# Fitting a minibinder to a YbjN domain

Our starting design is a 90-residue minibinder that lies with its third strand along a strand of its target, a YbjN domain-containing protein from Myxococcota.

Target sequence: MRDGAAAWEIRGVLDEIIRSAAQLLDAPVQKEGDSWFIDVWVFLDPHDESVEPRRQIVQLFGGESGDLLYLSSTIGPYEEGMALADMLRGMVGALHCSLHLAKGPDGAESLRVASAIETDDLDPERLSKRVREVAVFADRFEADLFGRDVDVR

Starting binder sequence: MRLVDFRLRFEDNNGDWYEAEATVLLDDDDDGDRPVSVVVYLIPGGDVDDDLYDELLEAIREFAEDNDLDFSDDDIEAIARARLRSRKRR

In silico complex, binder last:
Amino acid sequence: MRDGAAAWEIRGVLDEIIRSAAQLLDAPVQKEGDSWFIDVWVFLDPHDESVEPRRQIVQLFGGESGDLLYLSSTIGPYEEGMALADMLRGMVGALHCSLHLAKGPDGAESLRVASAIETDDLDPERLSKRVREVAVFADRFEADLFGRDVDVR
Amino acid sequence: MRLVDFRLRFEDNNGDWYEAEATVLLDDDDDGDRPVSVVVYLIPGGDVDDDLYDELLEAIREFAEDNDLDFSDDDIEAIARARLRSRKRR
């Protein structure tokens, strides 16, 4: 079992790496509590210039042991009858991420794209690639499930 | 769907080189390898991206050929335009 001093040192190293990855993404980053949030611009339909790009938020947080950094991005609320099988088929080409159902503090479930990356020898470029993967899949599924017009807010 | 990470290198007329990365989500249905979402960044920042459009197009085309991606000219232009649109939205 690692002591608390080691956990604090790992979080300091992660903060630097996460902020550097956000700089590579040209993306804002904010730390709130034990989590970092990166706002990634995604071009949902690159062939249609009238479709505005979307901001997809990726949450990052460290595991208790410090061996893993977790990434999560929300697709939307879970509703009974969703085409989950089609979403799973859409993930067949995912390199490093998966679909998750997660409960929030209010007990409501949401669909998320999630990943975990090892913190050993982690660098900003490798982290930025993982953030991009999570963001593009989450945004694509959000558009497919909740309509391409969600950007009209 | 499948994901491809583009790593592009190209030069301007002064011999200065640039590097860009893109994460592109492809739809692998009957239309082949068509880009449906793009996340783009440029590792060395540059205010000259509008002046480098032709060089960016060629870099994307060469990457696609090197990786056996069957992109149309429209697909290549879409990826390049996403980079320019990303810069203008900062």

Structures and binding effects here all come from computation, with nothing measured at the bench.

At that strand pairing, the binder's V38 makes backbone hydrogen bonds with the target's F43. On one side, binder M1, L3, T23 and L25 cover a target helix carrying R132, V136, F137 and R140. On the other, the binder's second helix runs over target F43, P46, H47 and E49. Every substitution we discuss is in the binder, and each variant is built from and compared with the best design so far.

## 1. E21D+V36T+S37E+D74Q

Together, these substitutions are predicted to be neutral. Originally, binder E21 forms a salt bridge with target R132 and the V36 backbone bonds to target R140, while binder S37 and D74 only graze the surface. The variant cannot be placed reliably, so its contacts are unknown. We keep the starting design.

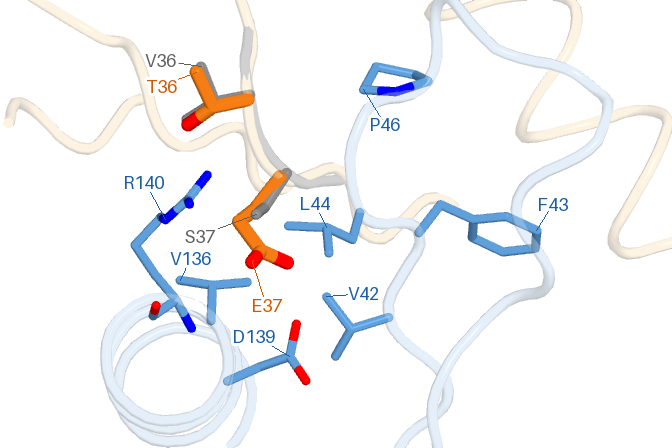
S37E and V36T near target F43, P46 and R140, with old side chains gray, new ones orange and target residues blue. Here and below, any dashes link polar atoms that lie close in one sampled model; the discussion ignores those that don't recur across predictions.

## 2. R34Y+S37D+A78N

Predicted binding is weaker with this trio. Binder R34 and A78 both rest against target H47, and A78 also meets target P46. Asparagine may be too large or polar for that spot, but with three changes and no dependable pose, we cannot single it out.

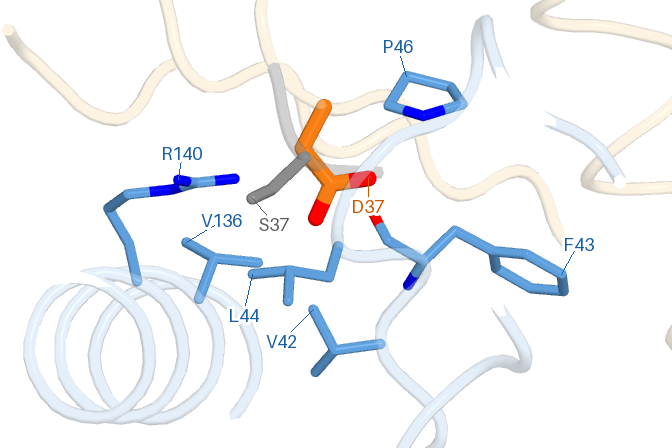
S37D near target F43, P46 and R140, with the variant laid onto the earlier design's pose.

## 3. V38I+R89K

This pair leaves predicted binding about where it was. Isoleucine adds a carbon to the strand position beside target P46. Lysine keeps the charge with which binder R89 pairs with target E52. Both are conservative changes, though the variant's placement is too uncertain to say whether those contacts survive.

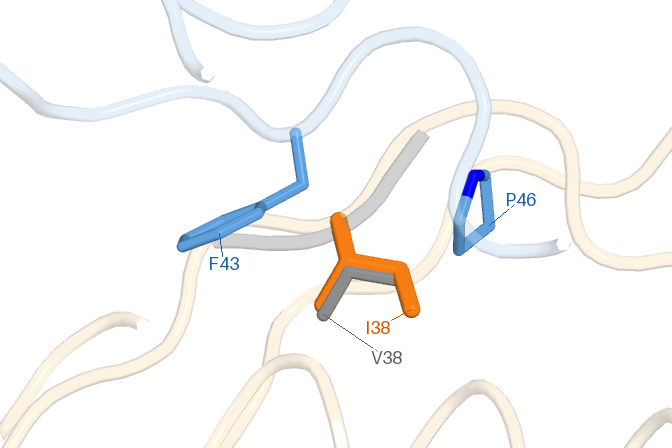
V38I beside target F43 and P46.

## 4. V38I+A82V

The result is a predicted gain. Binder I38 retains the backbone pairing with target F43 and the contact with P46, and V82, on the second helix, touches F43 as alanine did. Slightly larger hydrophobic groups plausibly fill this patch more snugly. The previous variant hints that A82V matters, but it also changed binder position 89, so the credit stays shared. Both substitutions carry forward.

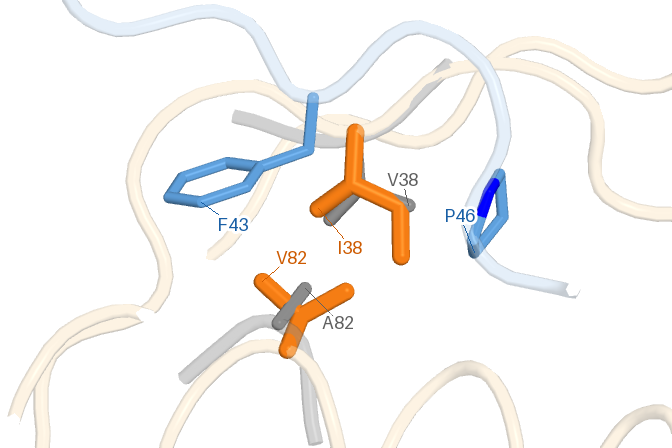
V38I and A82V beside target F43 and P46.

## 5. L3Q+R34Y

The calculation disfavors this variant. Binder L3, on the first strand, lies against target L95, E133 and F137, and glutamine would put a polar amide in that largely hydrophobic setting. However, the pose is unresolved, and R34Y, next to target H47, has now appeared in two losses. Either could be responsible.

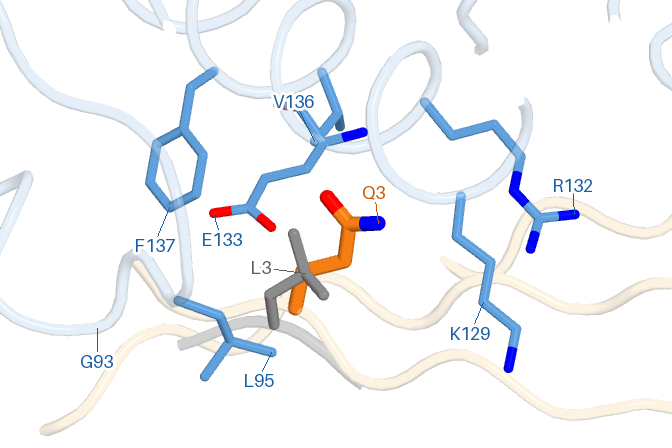
L3Q near target L95, E133 and F137, with the variant laid onto the earlier design's pose.

## 6. Y41S

On its own, Y41S is predicted to be beneficial. In the best design so far, this third-strand tyrosine no longer holds a consistent contact. Serine hydrogen-bonds to the backbone of target L24 and to R132. A short hydroxyl side chain apparently reaches partners that the long ring does not. We keep it.

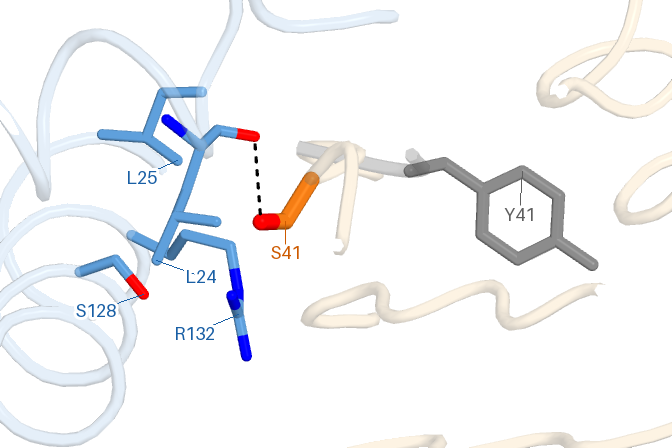
Y41S near target L24 and R132, with the old binder laid onto the new pose.

## 7. E19D+V36A+S41Y

Here we get a predicted loss. The restored tyrosine touches target L25 and R132 but lacks serine's hydrogen bonds. With alanine, binder position 36 loses its backbone bonds to target D45 and R140, while binder position 19 has no regular partner either way. The reversal agrees with variant 6, although V36A may contribute too.

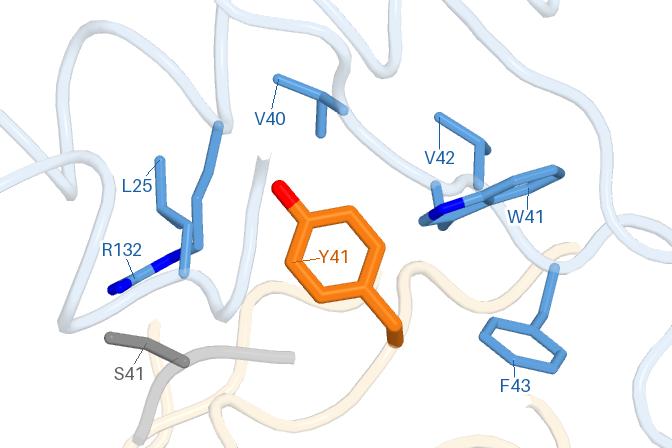
S41Y near target L25 and R132, with the old binder laid onto the new pose.

## 8. T23S+S37A+I43R

This combination is predicted to bind better. Binder S23 preserves threonine's hydrogen bond to target R132, and binder position 43 makes no lasting contact before or after. A37 now leans on target R140, as does its neighbor V36, and binder L3 gains a backbone bond to target G93. A few contacts disappear, including binder R7's salt bridge with target E125. Closer seating against R140 may explain the gain, and all three substitutions stay.

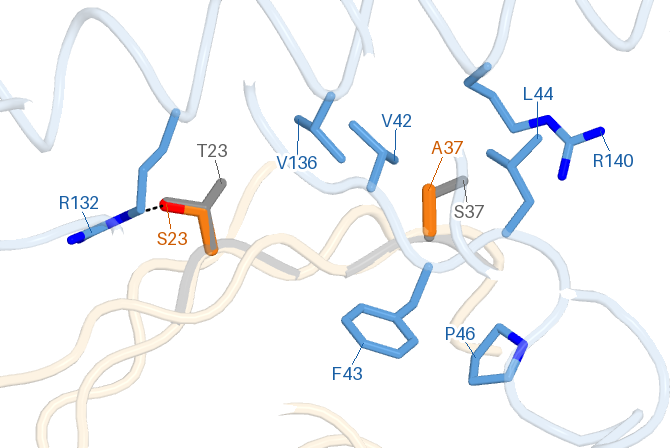
S37A and T23S near target R132, V136 and R140.

## 9. D28E

Predicted binding is essentially unchanged. Neither acid at this binder loop position engages the target, so an extra methylene has little to act on.

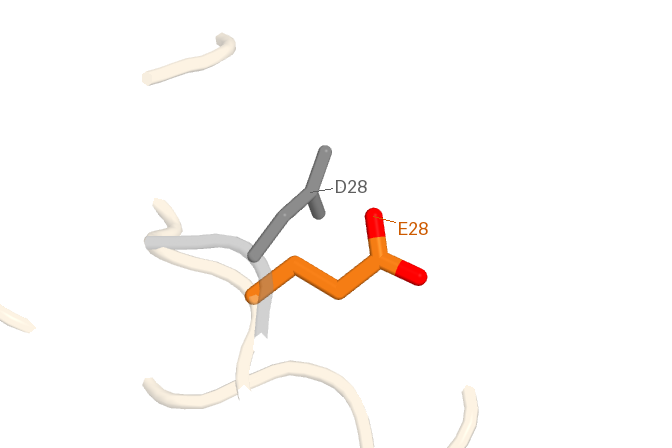
D28E, with no target residue close enough to be drawn.

## 10. L3Y+S23N+A37L

These three bring a large predicted loss. Each enlarges a binder residue already in contact: L3 with target L95 and F137, S23 with target R132, and A37 with target R140. Crowding is a reasonable guess, but no trustworthy pose emerges to show where.

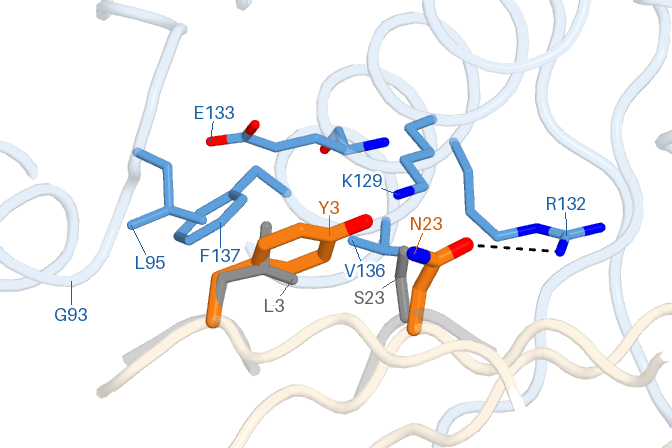
L3Y and S23N near target L95, R132 and F137.

## 11. D74N+D75E+A78G+R89Q

The calculation strongly disfavors this reworking of the second helix. Beforehand, binder D75 hydrogen-bonds to target H47, with D74 at the fringe. Binder A78 meets target P46 and H47, and binder R89 now rests on target W41. Glycine removes a contacting methyl group and tends to destabilize helices, though without a settled pose that remains one possible cause among several.

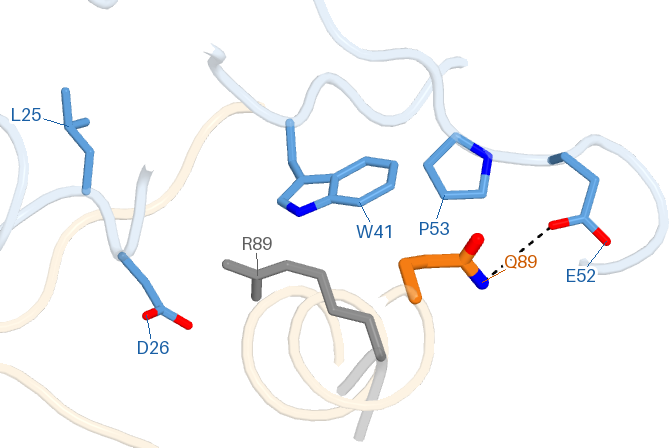
R89Q near target W41, E52 and P53.

## 12. P35L+A37F+R85N

This variant is predicted to bind far worse. It replaces binder P35 against target H47, A37 against target R140, and R85, which lies along target F43 and bonds to the V51 backbone. Phenylalanine may not fit where alanine does, and asparagine probably lacks arginine's reach. The new arrangement is too uncertain to test either idea.

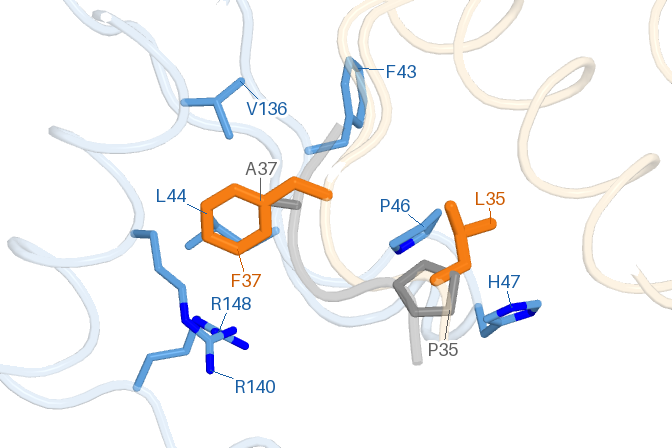
A37F and P35L near target P46, H47 and R140.

## 13. V36E

This single substitution is predicted to be strongly deleterious. Glutamate forms salt bridges with target R140 and R148, but valine's backbone bonds to target D45 and R140 vanish, along with its packing against R140. Farther away, binder M1 and L3 lose touch with target F137. The new charge pairs seem a poor trade for a well-seated strand.

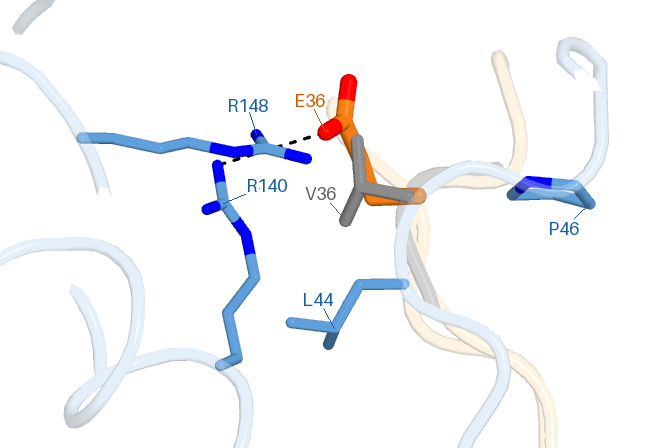
V36E near target R140 and R148.

## 14. S72T+R89H

The calculation finds little difference with this pair. Binder position 72, in a loop, has no persistent contact in either form. Near the end of the second helix, histidine touches target P53 where arginine touched target W41, apparently an even exchange. The best design so far stands.

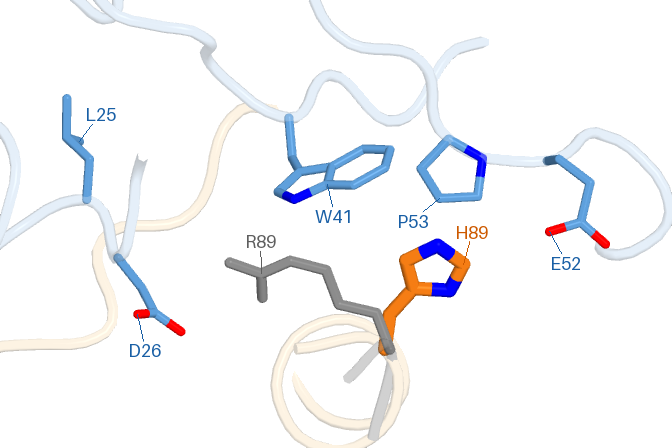
R89H near target W41 and P53.

## 15. D27P+V36E

Predicted binding is much weaker. Binder position 27 stays clear of the target, while E36 again pairs with target R140 at the cost of valine's backbone bonds. Binder L3 also loses target G93 and L95, and a few new contacts elsewhere evidently fail to compensate. Variant 13 suggests that V36E is enough to explain this.

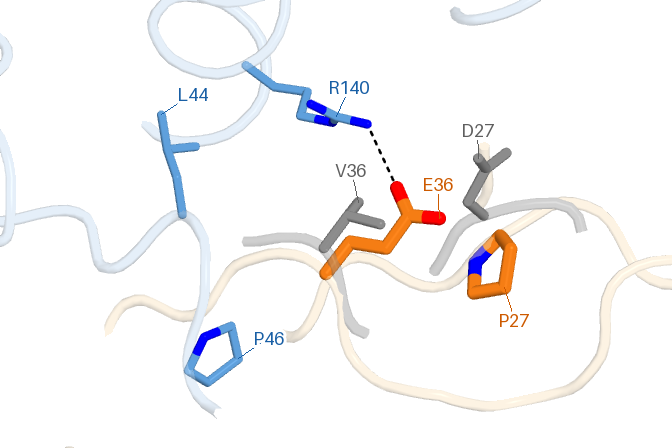
V36E and D27P, with target L44, P46 and R140.

## 16. I38Y

Tyrosine here gives a steep predicted loss. Binder I38 pairs with the backbone of target F43 and sits against P46, and the variant finds no convincing pose. Since valine and isoleucine are both accommodated, the ring is probably too bulky for this strand junction.

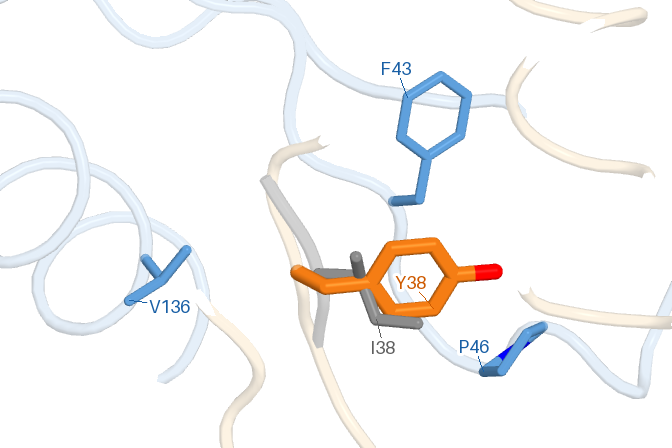
I38Y beside target F43, P46 and V136.

## 17. R7S+E55Y+S86A+R89H

This set is favored by the calculation. Binder positions 7 and 55 hold no stable contact before or after. A86 meets target F43 as serine did, H89 trades target W41 for P53, and binder R85 regains contact with target E49. Alanine suits both a helix and an aromatic neighbor, and R89H was part of a neutral variant earlier, so S86A is a plausible contributor. The contacts do not settle it, and all four carry forward.

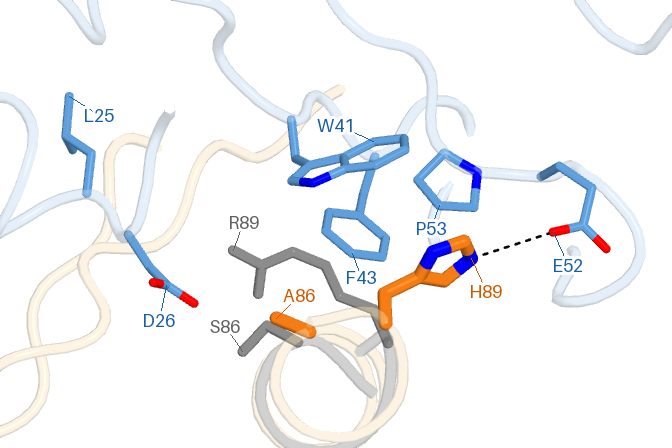
R89H and S86A near target W41, F43 and P53.

## 18. S23N

Alone, S23N is predicted to bind much worse. Asparagine keeps the hydrogen bond and packing with target R132 and adds a bond to the target's K129 backbone, while binder D5 gains a salt bridge with K129. These contacts do not explain the loss. Serine and threonine are both tolerated, so the amide may fit awkwardly or suit the binder's strand poorly.

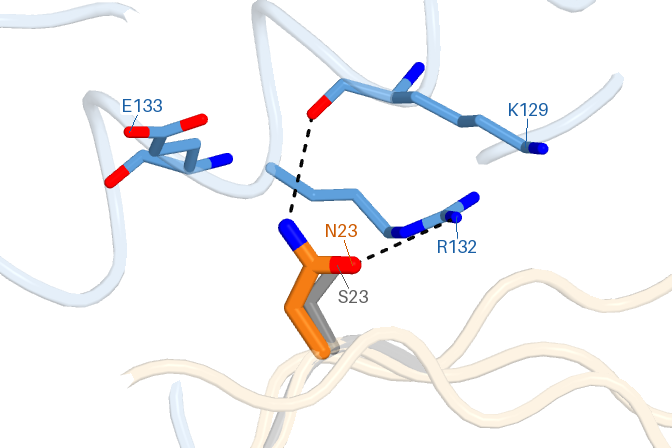
S23N beside target K129, R132 and E133.

## What this target wants

The best design overall is variant 17, which is predicted to bind far better than the start and has a confidently modelled interface. It carries R7S+T23S+S37A+V38I+Y41S+I43R+E55Y+A82V+S86A+R89H.

Final binder sequence: MRLVDFSLRFEDNNGDWYEAEASVLLDDDDDGDRPVAIVVSLRPGGDVDDDLYDYLLEAIREFAEDNDLDFSDDDIEAIARVRLRARKHR

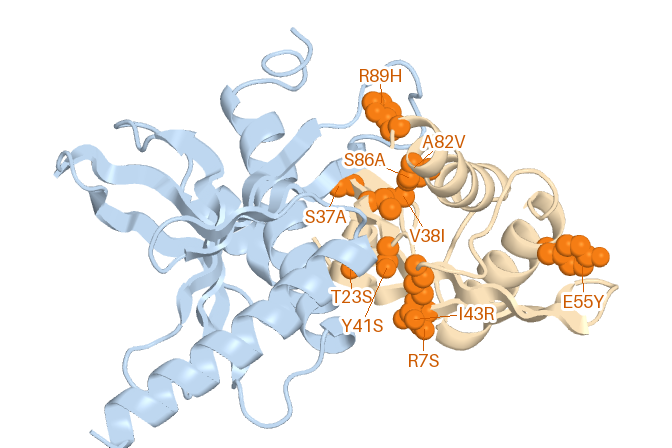
The whole final complex, with the target pale blue, the binder pale orange and side chains that differ from the start as orange spheres.

The predictions favor, above all, a closely seated third strand. Binder V36 and I38 make backbone bonds with target D45, R140 and F43, and compact branched hydrophobic side chains suit both positions. Alanine fits between them at 37, and serine at 41 offers a short reach to the target's L24 backbone.

Along the target's helix, the modelled interface uses hydrophobic binder M1, L3 and L25 around F137, while binder E21 and the small hydroxyl of S23 engage R132. Across the strand pairing, modest nonpolar side chains at binder positions 78, 82 and 86 cover target P46 and F43, flanked by polar contacts from binder D75, R81 and R85. Several of these residues were never varied alone, so their individual worth is uncertain.

The clearest things to avoid in the binder are glutamate at 36, tyrosine at 38 or 41, and asparagine at 23. Bulk at 37 is also suspect, though seen only in combinations. On this target, the predictions favor a close fit that preserves backbone pairing over an extra salt bridge or hydrogen bond from a larger side chain.